# Editing an antibody Fv against an HPt domain-containing protein

The target is an HPt domain-containing protein from Pezizomycotina.

Target sequence: MDDDEEEREFSKSIVFGFFEQAEQTFEEMKEALDKSDLAALASLGHFLKGSSATLGLTKVKDSCERIQHFGQKKDESGTVDEPDAAVCLKRIRETLKEVKEQYQEVEGVLRKFYA

Starting Fv: VH: QVQLQESGPGLVKPSETLSLTCTVSGGSGSISFKRWGWIRQPPGKGLEWIGSIYYSGDTSYNPSLKSRVTISVDTSKNQFSLKMNSMTAADTAVYYCARAPRSEDPSLLHYLAAAYGYWGQGTLVTVSS VL: QSALTQPPSVSGAPGQRVAISCTGSSANIGAVNAVHWYQQLPRTAPKLLIYGNSNRASGVPDRFSGSQSGTSASLVITGLQPEDEADYFCQSFDISLVAQVFGTGTKVTVL

Modelled complex:
């Protein structure tokens, strides 16, 4: 196996690992929303933010950070309290829809590149 | 509790193809959103990773076996399968199916080093005339 | 040749400490690779014991601990018990092979 094949196969493994983490995380966020579990949503947002940052996926990272902040009962900046849990949950639902769209766009491009 | 069960023939003739199926049940009983693996162990010897498949069909294979291994998934049956061509006596082993748990570490390199937290009981496959 | 080498056997009396080494290379053990450990009792499937270098799987006693330094990892069993008699395997991802690799295995004997 030459160096270019090894590097491409390794980078493909990294990228497909991210797809798997993202899909698993989105499913867990859906479950946490059904249970109104803001703490779980904050943790899941933080987790996917870290994975997205590693790949430089800025839109996905920023949306996950907003989910983290709403799960912590903050506004989108994370600096102002939002004590109304129903408002936080509504904002998370809206943001989750946005991040799934951002993710699907990036997934499509990257799957084509590694096809 | 998630349960995994291997099934298939216990005896395969040399040069023929091994075909094994892992059936997933218990707990949610869902194969979806998980990565599933095959590992084998010759009697009295160590473990060898064969490969893995994500429920959506993406595969990863041991380079030493890649030319003769195919892993597939059937989500409607909650099953994933192993085919291994050109069997020889050296392929006699206990074959395990397994599931990797979700990593708590967001590092993608740590994700690639997935641990297998759930295993089937294993099935012995003997390659003999 | 296995990418991860373990001693074939180690032994200890009940209550003693045993350590199992897993020796690799920069491609499979290092700052970026996690090492996992499995216990395999006779005629059973492997059981995850330690994941991510040092985290105990659910239900694993705290007398089992894992660590990683340089290109080696170690599993330590303190307060050795008769039920710890088993085979132990390390596992990691090898970035050069782009594959999961298991160590050669170590039989622990309780004297």
């Amino acid at each position: 196996m030459d160096d270019d094949e090894e590097e491409r196969e390794f980078s493909k493994s990294i990228v497909f690992g991210f797809f798997e983490q993202a899909e698993q995380t989105f499913e867990e966020m859906k479950e946490a929303l059904d249970k109104s579990d803001l703490a779980a949503l904050a943790s899941l947002g933080h987790f996917l933010k870290g994975s997205s940052a590693t790949l430089g996926l800025t839109k996905v990272k920023d949306s996950c950070e907003r989910i983290q902040h709403f799960g912590q009962k903050k506004d989108e900046s994370g600096t102002v309290d939002e004590p109304d849990a129903a408002v936080c949950l509504k904002r998370i639902r809206e943001t989750l829809k946005e991040v799934k769209e951002q993710y699907q766009e990036v997934e499509g491009v990257l799957r084509k590149f590694y096809a | 509790q998630v349960q995994l069960q291997e099934s298939g023939p216990g005896l395969v003739k040399p040069s023929e193809t091994l075909s094994l199926t892992c059936t997933v049940s218990g707990g949610s009983g869902s194969i979806s959103f998980k990565r599933w693996g095959w590992i084998r162990q010759p009697p009295g010897k160590g473990l060898e990773w064969i490969g893995s498949i994500y429920y959506s069909g993406d595969t990863s294979y041991n380079p030493s076996l890649k030319s003769r291994v195919t892993i597939s998934v059937d989500t409607s049956k909650n099953q994933f399968s192993l085919k291994m061509n050109s069997m020889t006596a050296a392929d006699t082993a206990v074959y395990y199916c397994a599931r990797a748990p979700r990593s708590e570490d967001p590092s993608l390199l740590h994700y690639l080093a997935a641990a297998y937290g759930y295993w089937g009981q294993g099935t012995l496959v003997t390659v003999s005339s | 040749q296995s990418a991860l080498t373990q001693p074939p056997s180690v032994s200890g009396a009940p209550g003693q400490r045993v350590a199992i080494s897993c020796t690799g290379s920069s491609a499979n053990i290092g700052a970026v690779n996690a090492v996992h450990w499995y216990q395999q009792l006779p005629r059973t499937a492997p059981k995850l014991l330690i994941y991510g270098n040092s985290n105990r799987a659910s239900g694993v006693p705290d007398r089992f601990s894992g660590s990683q330094s340089g290109t080696s990892a170690s599993l330590v069993i303190t307060g050795l018990q008769p039920e710890d008699e088993a085979d132990y395997f390390c596992q990691s991802f090898d970035i050069s092979l782009v594959a999961q690799v298991f160590g050669t295995g170590t039989k622990v004997t309780v004297l």

All structures and outcomes here are computed predictions, and none has been confirmed by experiment.

## Design 1: H:D105F and L:I95L

Binder residues carry H: (heavy) or L: (light) and are numbered sequentially along each chain; target residues have no prefix. H:Asp105 in CDR-H3, which only grazes Gln21 and Phe47, becomes phenylalanine. L:Ile95 in CDR-L3, which rests against Phe10, becomes leucine.

Predicted binding is much weaker than for the starting Fv, which remains the reference, meaning the best design so far. The variant cannot be placed reliably on the target, and neither edit can be singled out as the cause.

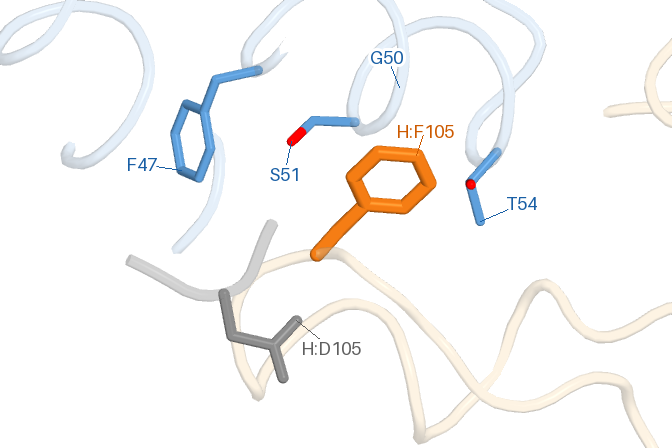
H:D105F beside target Phe47, Gly50, Ser51 and Thr54, with the old side chain gray, the new one orange and target residues blue. These views use one predicted model apiece and draw its polar contacts as dashes; the text follows the consensus of the predictions, so the two can differ.

## Design 2: H:R102Q

Glutamine replaces H:Arg102 in CDR-H3, which forms a salt bridge with Glu28, hydrogen-bonds to Thr25 and touches Phe47.

The predicted effect is strongly negative. No dependable pose emerges, but a neutral amide cannot form the salt bridge, so the lost charge is a likely cause.

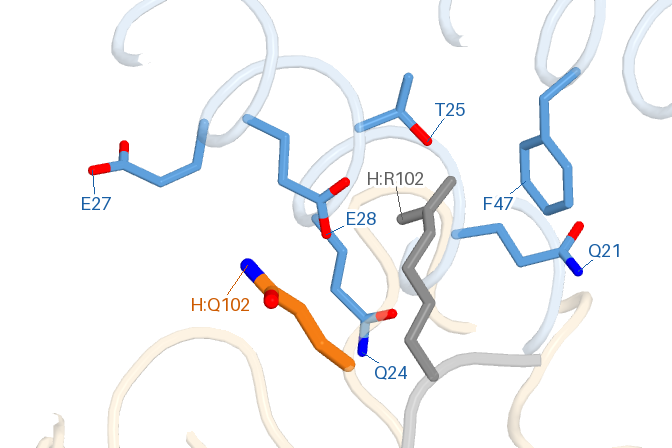
H:R102Q laid onto the reference pose, near target Thr25, Glu28 and Phe47.

## Design 3: H:Y111D

H:Tyr111 in CDR-H3 lies against Gly17, Glu20 and Gln21 and hydrogen-bonds to Glu20. Here it becomes aspartate.

This is a far poorer predicted binder, with an uncertain placement. A helical glycine leaves room for a ring to lie flat; aspartate probably leaves that space empty while bringing negative charge toward Glu20.

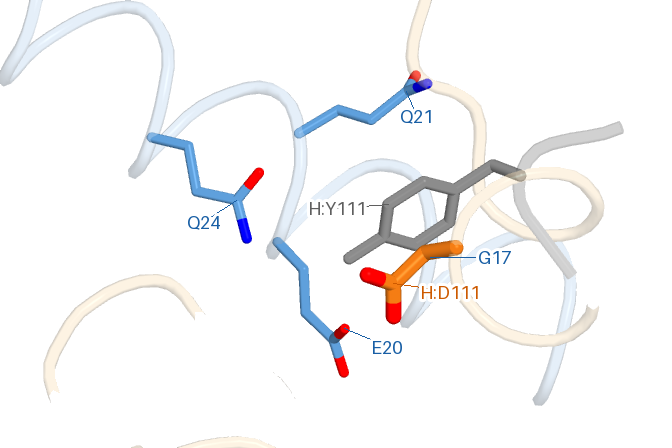
H:Y111D laid onto the reference pose, near target Gly17, Glu20 and Gln21.

## Design 4: H:P101Q

Glutamine replaces H:Pro101, a CDR-H3 residue with no consistent target contact.

Predicted binding is much stronger, and this design becomes the reference. H:Gln101 makes no lasting contact either, but the loop's other contacts shift. The H:Ser103 backbone hydrogen-bonds to Gln21, H:Tyr111 hydrogen-bonds to the Ile14 backbone, and H:Pro106 meets Ser51. Meanwhile, H:Arg102 loses its bond to Thr25, and H:Leu108 leaves Ile14 and Phe18. Proline restricts backbone geometry, so removing it may let the loop settle more favorably.

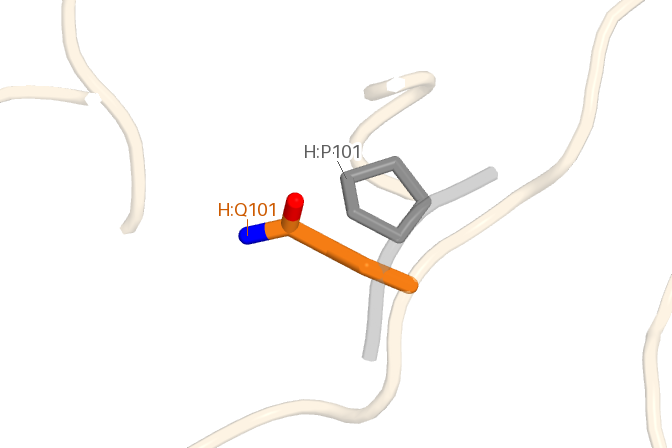
H:P101Q, with no target residue near enough to draw.

## Design 5: H:R102V

H:Arg102, now lying along Gln24, Thr25 and Glu28 and still paired with the Glu28 charge, becomes valine.

The edit is computed to be highly unfavorable, and no reliable complex results. Valine and glutamine differ in shape and polarity but both lack charge, suggesting that this site needs a long, positive side chain.

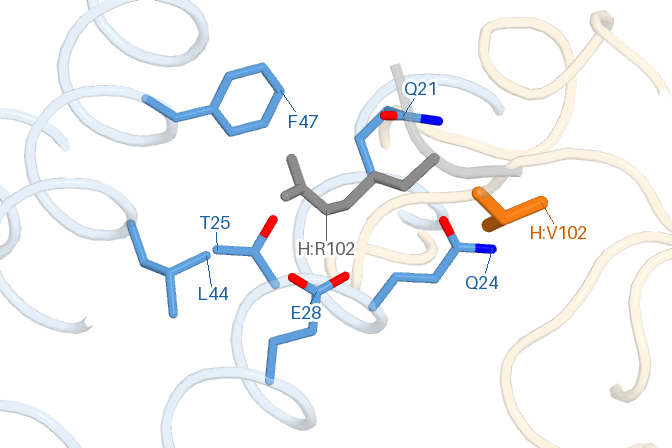
H:R102V laid onto the reference pose, near target Gln24, Thr25 and Glu28.

## Design 6: H:F33Y

Tyrosine replaces H:Phe33 in CDR-H1, which contacts Glu23 and Glu27 and makes a backbone hydrogen bond to Gln24.

Predicted binding is essentially unchanged, so the reference keeps phenylalanine. Tyrosine touches the same glutamates, although the Gln24 bond and the contact between H:Pro106 and Ser51 disappear. The added hydroxyl seems to offer no net benefit.

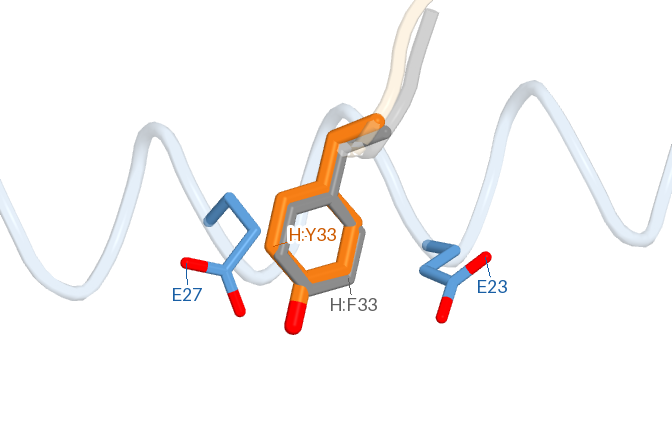
H:F33Y beside target Glu23 and Glu27.

## Design 7: H:Y116F

H:Tyr116 in CDR-H3, which has no persistent contact with the target, becomes phenylalanine.

The predicted effect is positive, and the edit joins H:P101Q in the reference. H:Phe116 also stays off the target. Elsewhere, H:Asp58 meets Phe16, H:Leu108 returns to Ile14 and H:Arg102 regains its Thr25 hydrogen bond. In exchange, H:Arg102 loses its packing against Glu28, H:Ser103 its bond to Gln21, and H:Leu108 a contact with Thr54. The benefit appears indirect, and these mixed changes do not clearly explain it.

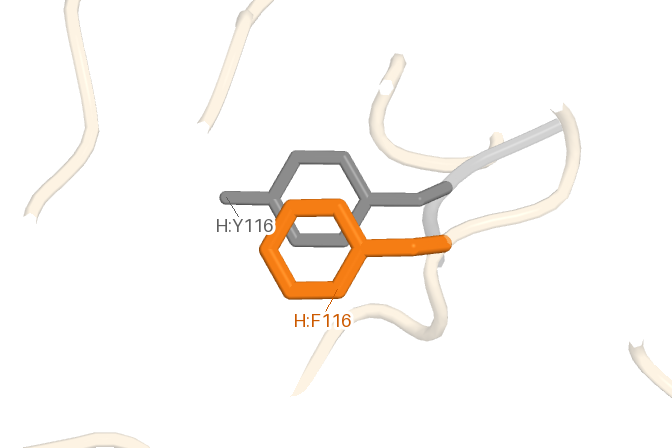
H:Y116F, with no target residue within drawing range.

## Design 8: H:P106N and L:F93Y

Asparagine replaces H:Pro106 in CDR-H3, which sits against Phe47, Gly50 and Ser51. Tyrosine replaces L:Phe93 in CDR-L3, which touches Phe10.

The result is a better predicted binder, and both edits enter the reference. H:Asn106 keeps contact with Phe47 and adds a hydrogen bond to its backbone. L:Tyr93 still touches Phe10, while H:Tyr54 loses a contact with Gln24. The new hydrogen bond may help, but this comparison cannot divide the credit between the edits.

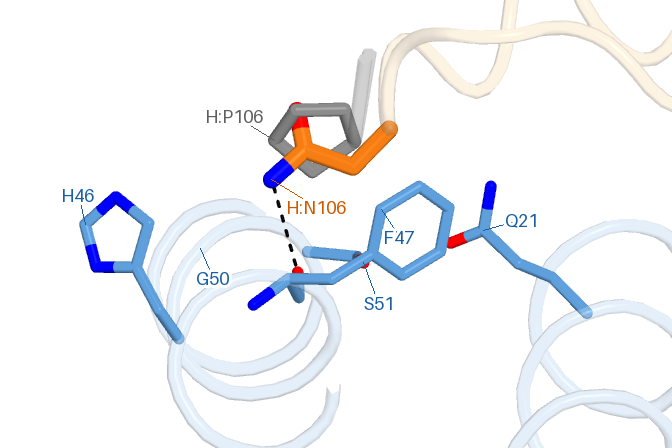
H:P106N beside target Phe47, Gly50 and Ser51.

## Design 9: H:N106T

H:Asn106, which touches Phe47 and hydrogen-bonds to its backbone, becomes threonine.

Predicted binding is weaker, so asparagine stays. Threonine fits against Phe47 and Gly50 but makes no such bond, perhaps because its hydroxyl has less reach than the amide. This single edit suggests that the bond is worth more than the extra packing.

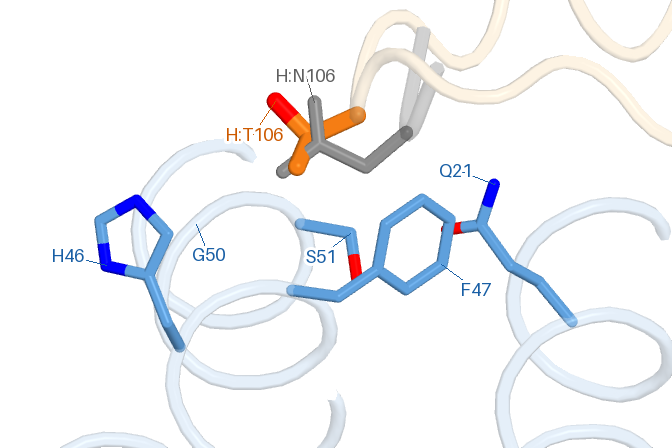
H:N106T beside target Phe47, Gly50 and Ser51.

## Design 10: H:R35N and H:N106L

H:Arg35 in CDR-H1, the salt-bridge partner of Glu20, becomes asparagine. H:Asn106, bonded to the Phe47 backbone, becomes leucine.

Together the edits are computed to be very unfavorable, and neither is kept. H:Asn35 offers Glu20 only a neutral hydrogen bond, and H:Leu106 touches Phe47 without bonding to it. Gains elsewhere, including a hydrogen bond from L:Tyr93 to Ser13, do not compensate. Either lost polar interaction, or both, could be responsible.

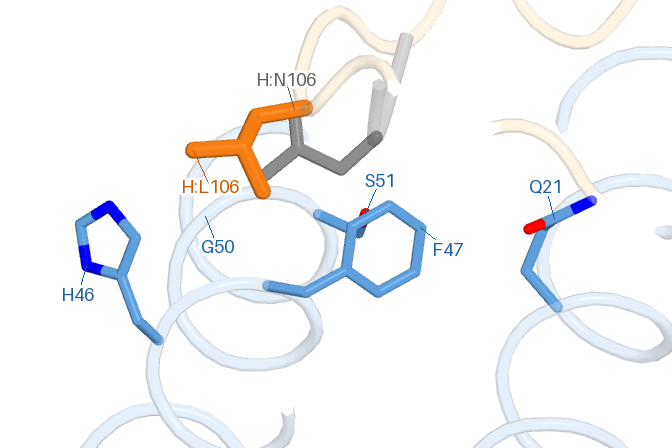
H:N106L beside target His46, Phe47 and Gly50.

## Design 11: H:R35K and H:L108S

Lysine replaces H:Arg35 opposite Glu20. Serine replaces H:Leu108 in CDR-H3, which nestles among Ile14, Phe18 and Leu55.

Predicted binding is far weaker than the reference's. Lysine preserves the salt bridge, whereas serine makes no stable contact, and H:Tyr111 lets go of Glu20. The vacated hydrophobic patch is a plausible cause, though a cost from lysine cannot be excluded.

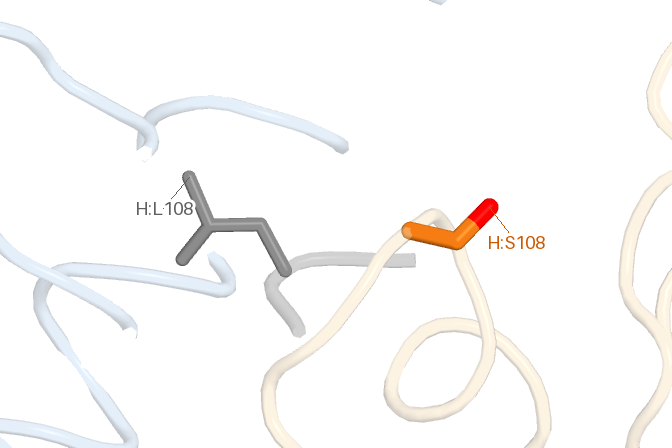
H:L108S with the old binder laid onto the new pose and no target residue near enough to draw.

## Design 12: H:Y54V and H:L109G

H:Tyr54 in CDR-H2, which lies against Glu20 and Glu23 and hydrogen-bonds to the latter, becomes valine. H:Leu109 in CDR-H3, which touches Phe10, becomes glycine.

The pair has a large negative predicted effect, leaving the reference in place. The modelled pose is too uncertain to interpret. Both edits remove side-chain surface, and glycine may also loosen the loop, but their contributions cannot be separated.

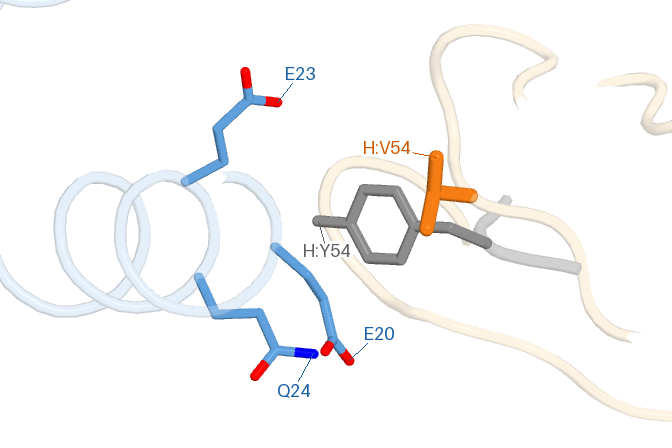
H:Y54V beside target Glu20, Glu23 and Gln24.

## Design 13: H:L108N

H:Leu108, in contact with Ile14, Phe18 and Leu55, now changes alone, to asparagine.

This design is a much poorer predicted binder. Asparagine makes no sustained contact, H:Tyr111 again loses Glu20, and H:Asp58 leaves Phe16, although new hydrogen bonds form to Gln21 and Ser51. Asparagine resembles leucine in shape but is polar, so this result, like that with serine, points to a need for hydrophobicity.

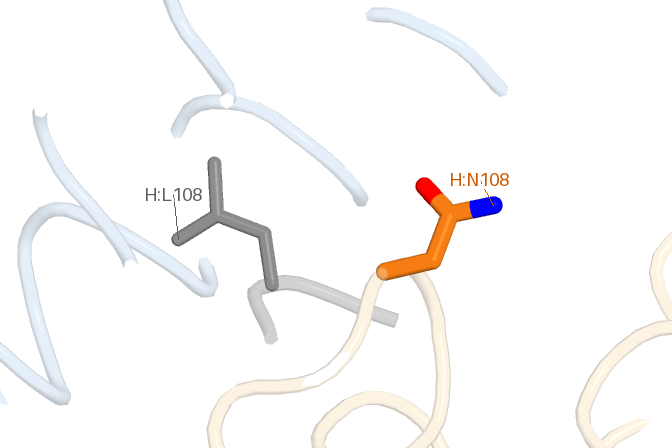
H:L108N with the old binder laid onto the new pose and no target residue within drawing range.

## Design 14: H:Y111D

Aspartate replaces H:Tyr111 in the current reference, where the tyrosine covers Gly17 and Glu20 and hydrogen-bonds to Glu20.

As in design 3, the predicted effect is strongly negative. Aspartate hydrogen-bonds to Gln21 instead, while H:Tyr55 loses Glu23 and L:Tyr93 loses Phe10. The same outcome in two backgrounds suggests that a small acid cannot stand in for the ring on this acidic surface.

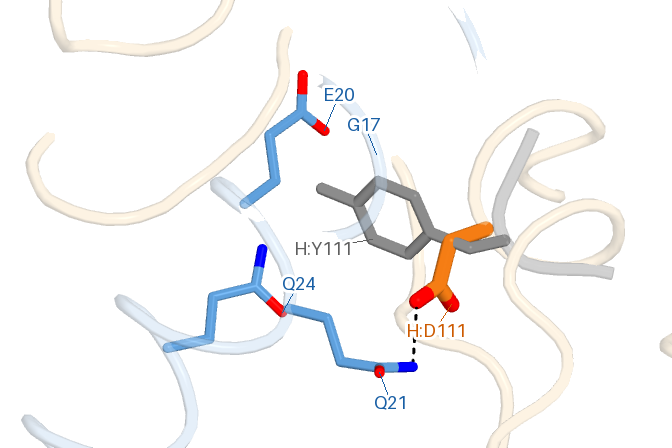
H:Y111D beside target Gly17, Glu20 and Gln21.

## Design 15: H:R35A

Alanine replaces H:Arg35, which pairs with Glu20.

The edit is computed to be highly unfavorable and is not kept. No trustworthy pose is found, but loss of the salt bridge is the likely reason. That reading fits design 10, while design 11 kept the bridge but also gave up H:Leu108.

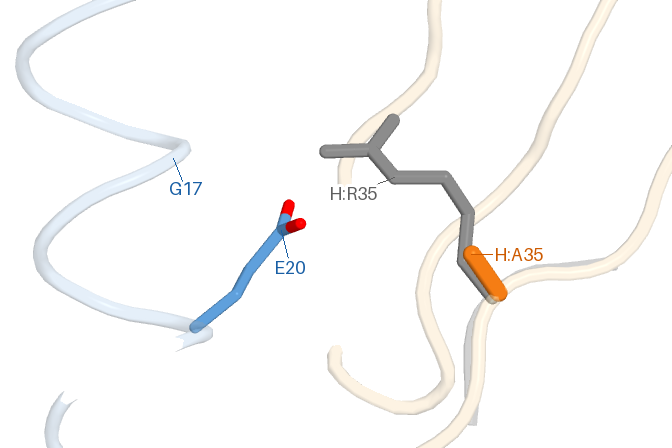
H:R35A laid onto the reference pose, near target Gly17 and Glu20.

## H:P101Q, H:P106N, H:Y116F and L:F93Y together

Design 8 is the best overall, with a confidently modelled interface and much stronger predicted binding than the starting Fv.

Final sequence: VH: QVQLQESGPGLVKPSETLSLTCTVSGGSGSISFKRWGWIRQPPGKGLEWIGSIYYSGDTSYNPSLKSRVTISVDTSKNQFSLKMNSMTAADTAVYYCARAQRSEDNSLLHYLAAAFGYWGQGTLVTVSS VL: QSALTQPPSVSGAPGQRVAISCTGSSANIGAVNAVHWYQQLPRTAPKLLIYGNSNRASGVPDRFSGSQSGTSASLVITGLQPEDEADYFCQSYDISLVAQVFGTGTKVTVL

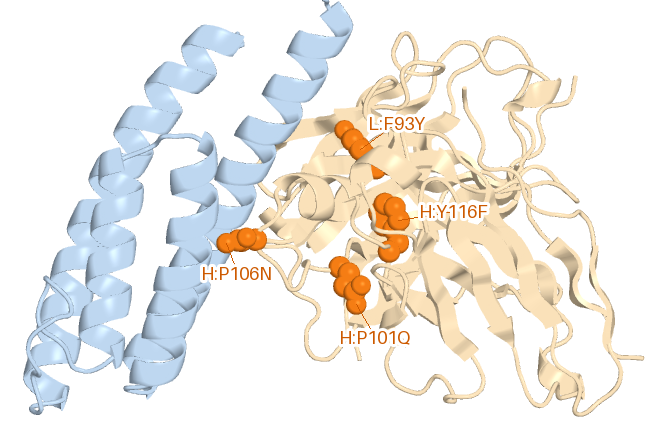
The final complex, with the target pale blue, the binder pale orange and side chains that differ from the start as orange spheres.

The predictions favor a binder that meets this target's acidic helical face with long, positive side chains: H:Arg35 for Glu20 and H:Arg102 for Glu28. They also favor tyrosine at H:111 over Gly17 and Glu20, a hydrophobic residue at H:108 against Ile14, Phe18 and Leu55, and asparagine at H:106 to reach the Phe47 backbone. Without touching the target, glutamine at H:101 and phenylalanine at H:116 improve predicted binding, possibly by shaping CDR-H3.

The model also places H:Tyr54 and H:Tyr55 on Glu23 and surrounds Phe10 with H:Leu109, L:Tyr93, L:Ile95 and L:Val98, though none of these is tested alone. Position H:33 accepts phenylalanine or tyrosine. The changes to avoid, by these predictions, are neutralizing either arginine, making H:108 polar and putting a small acid at H:111.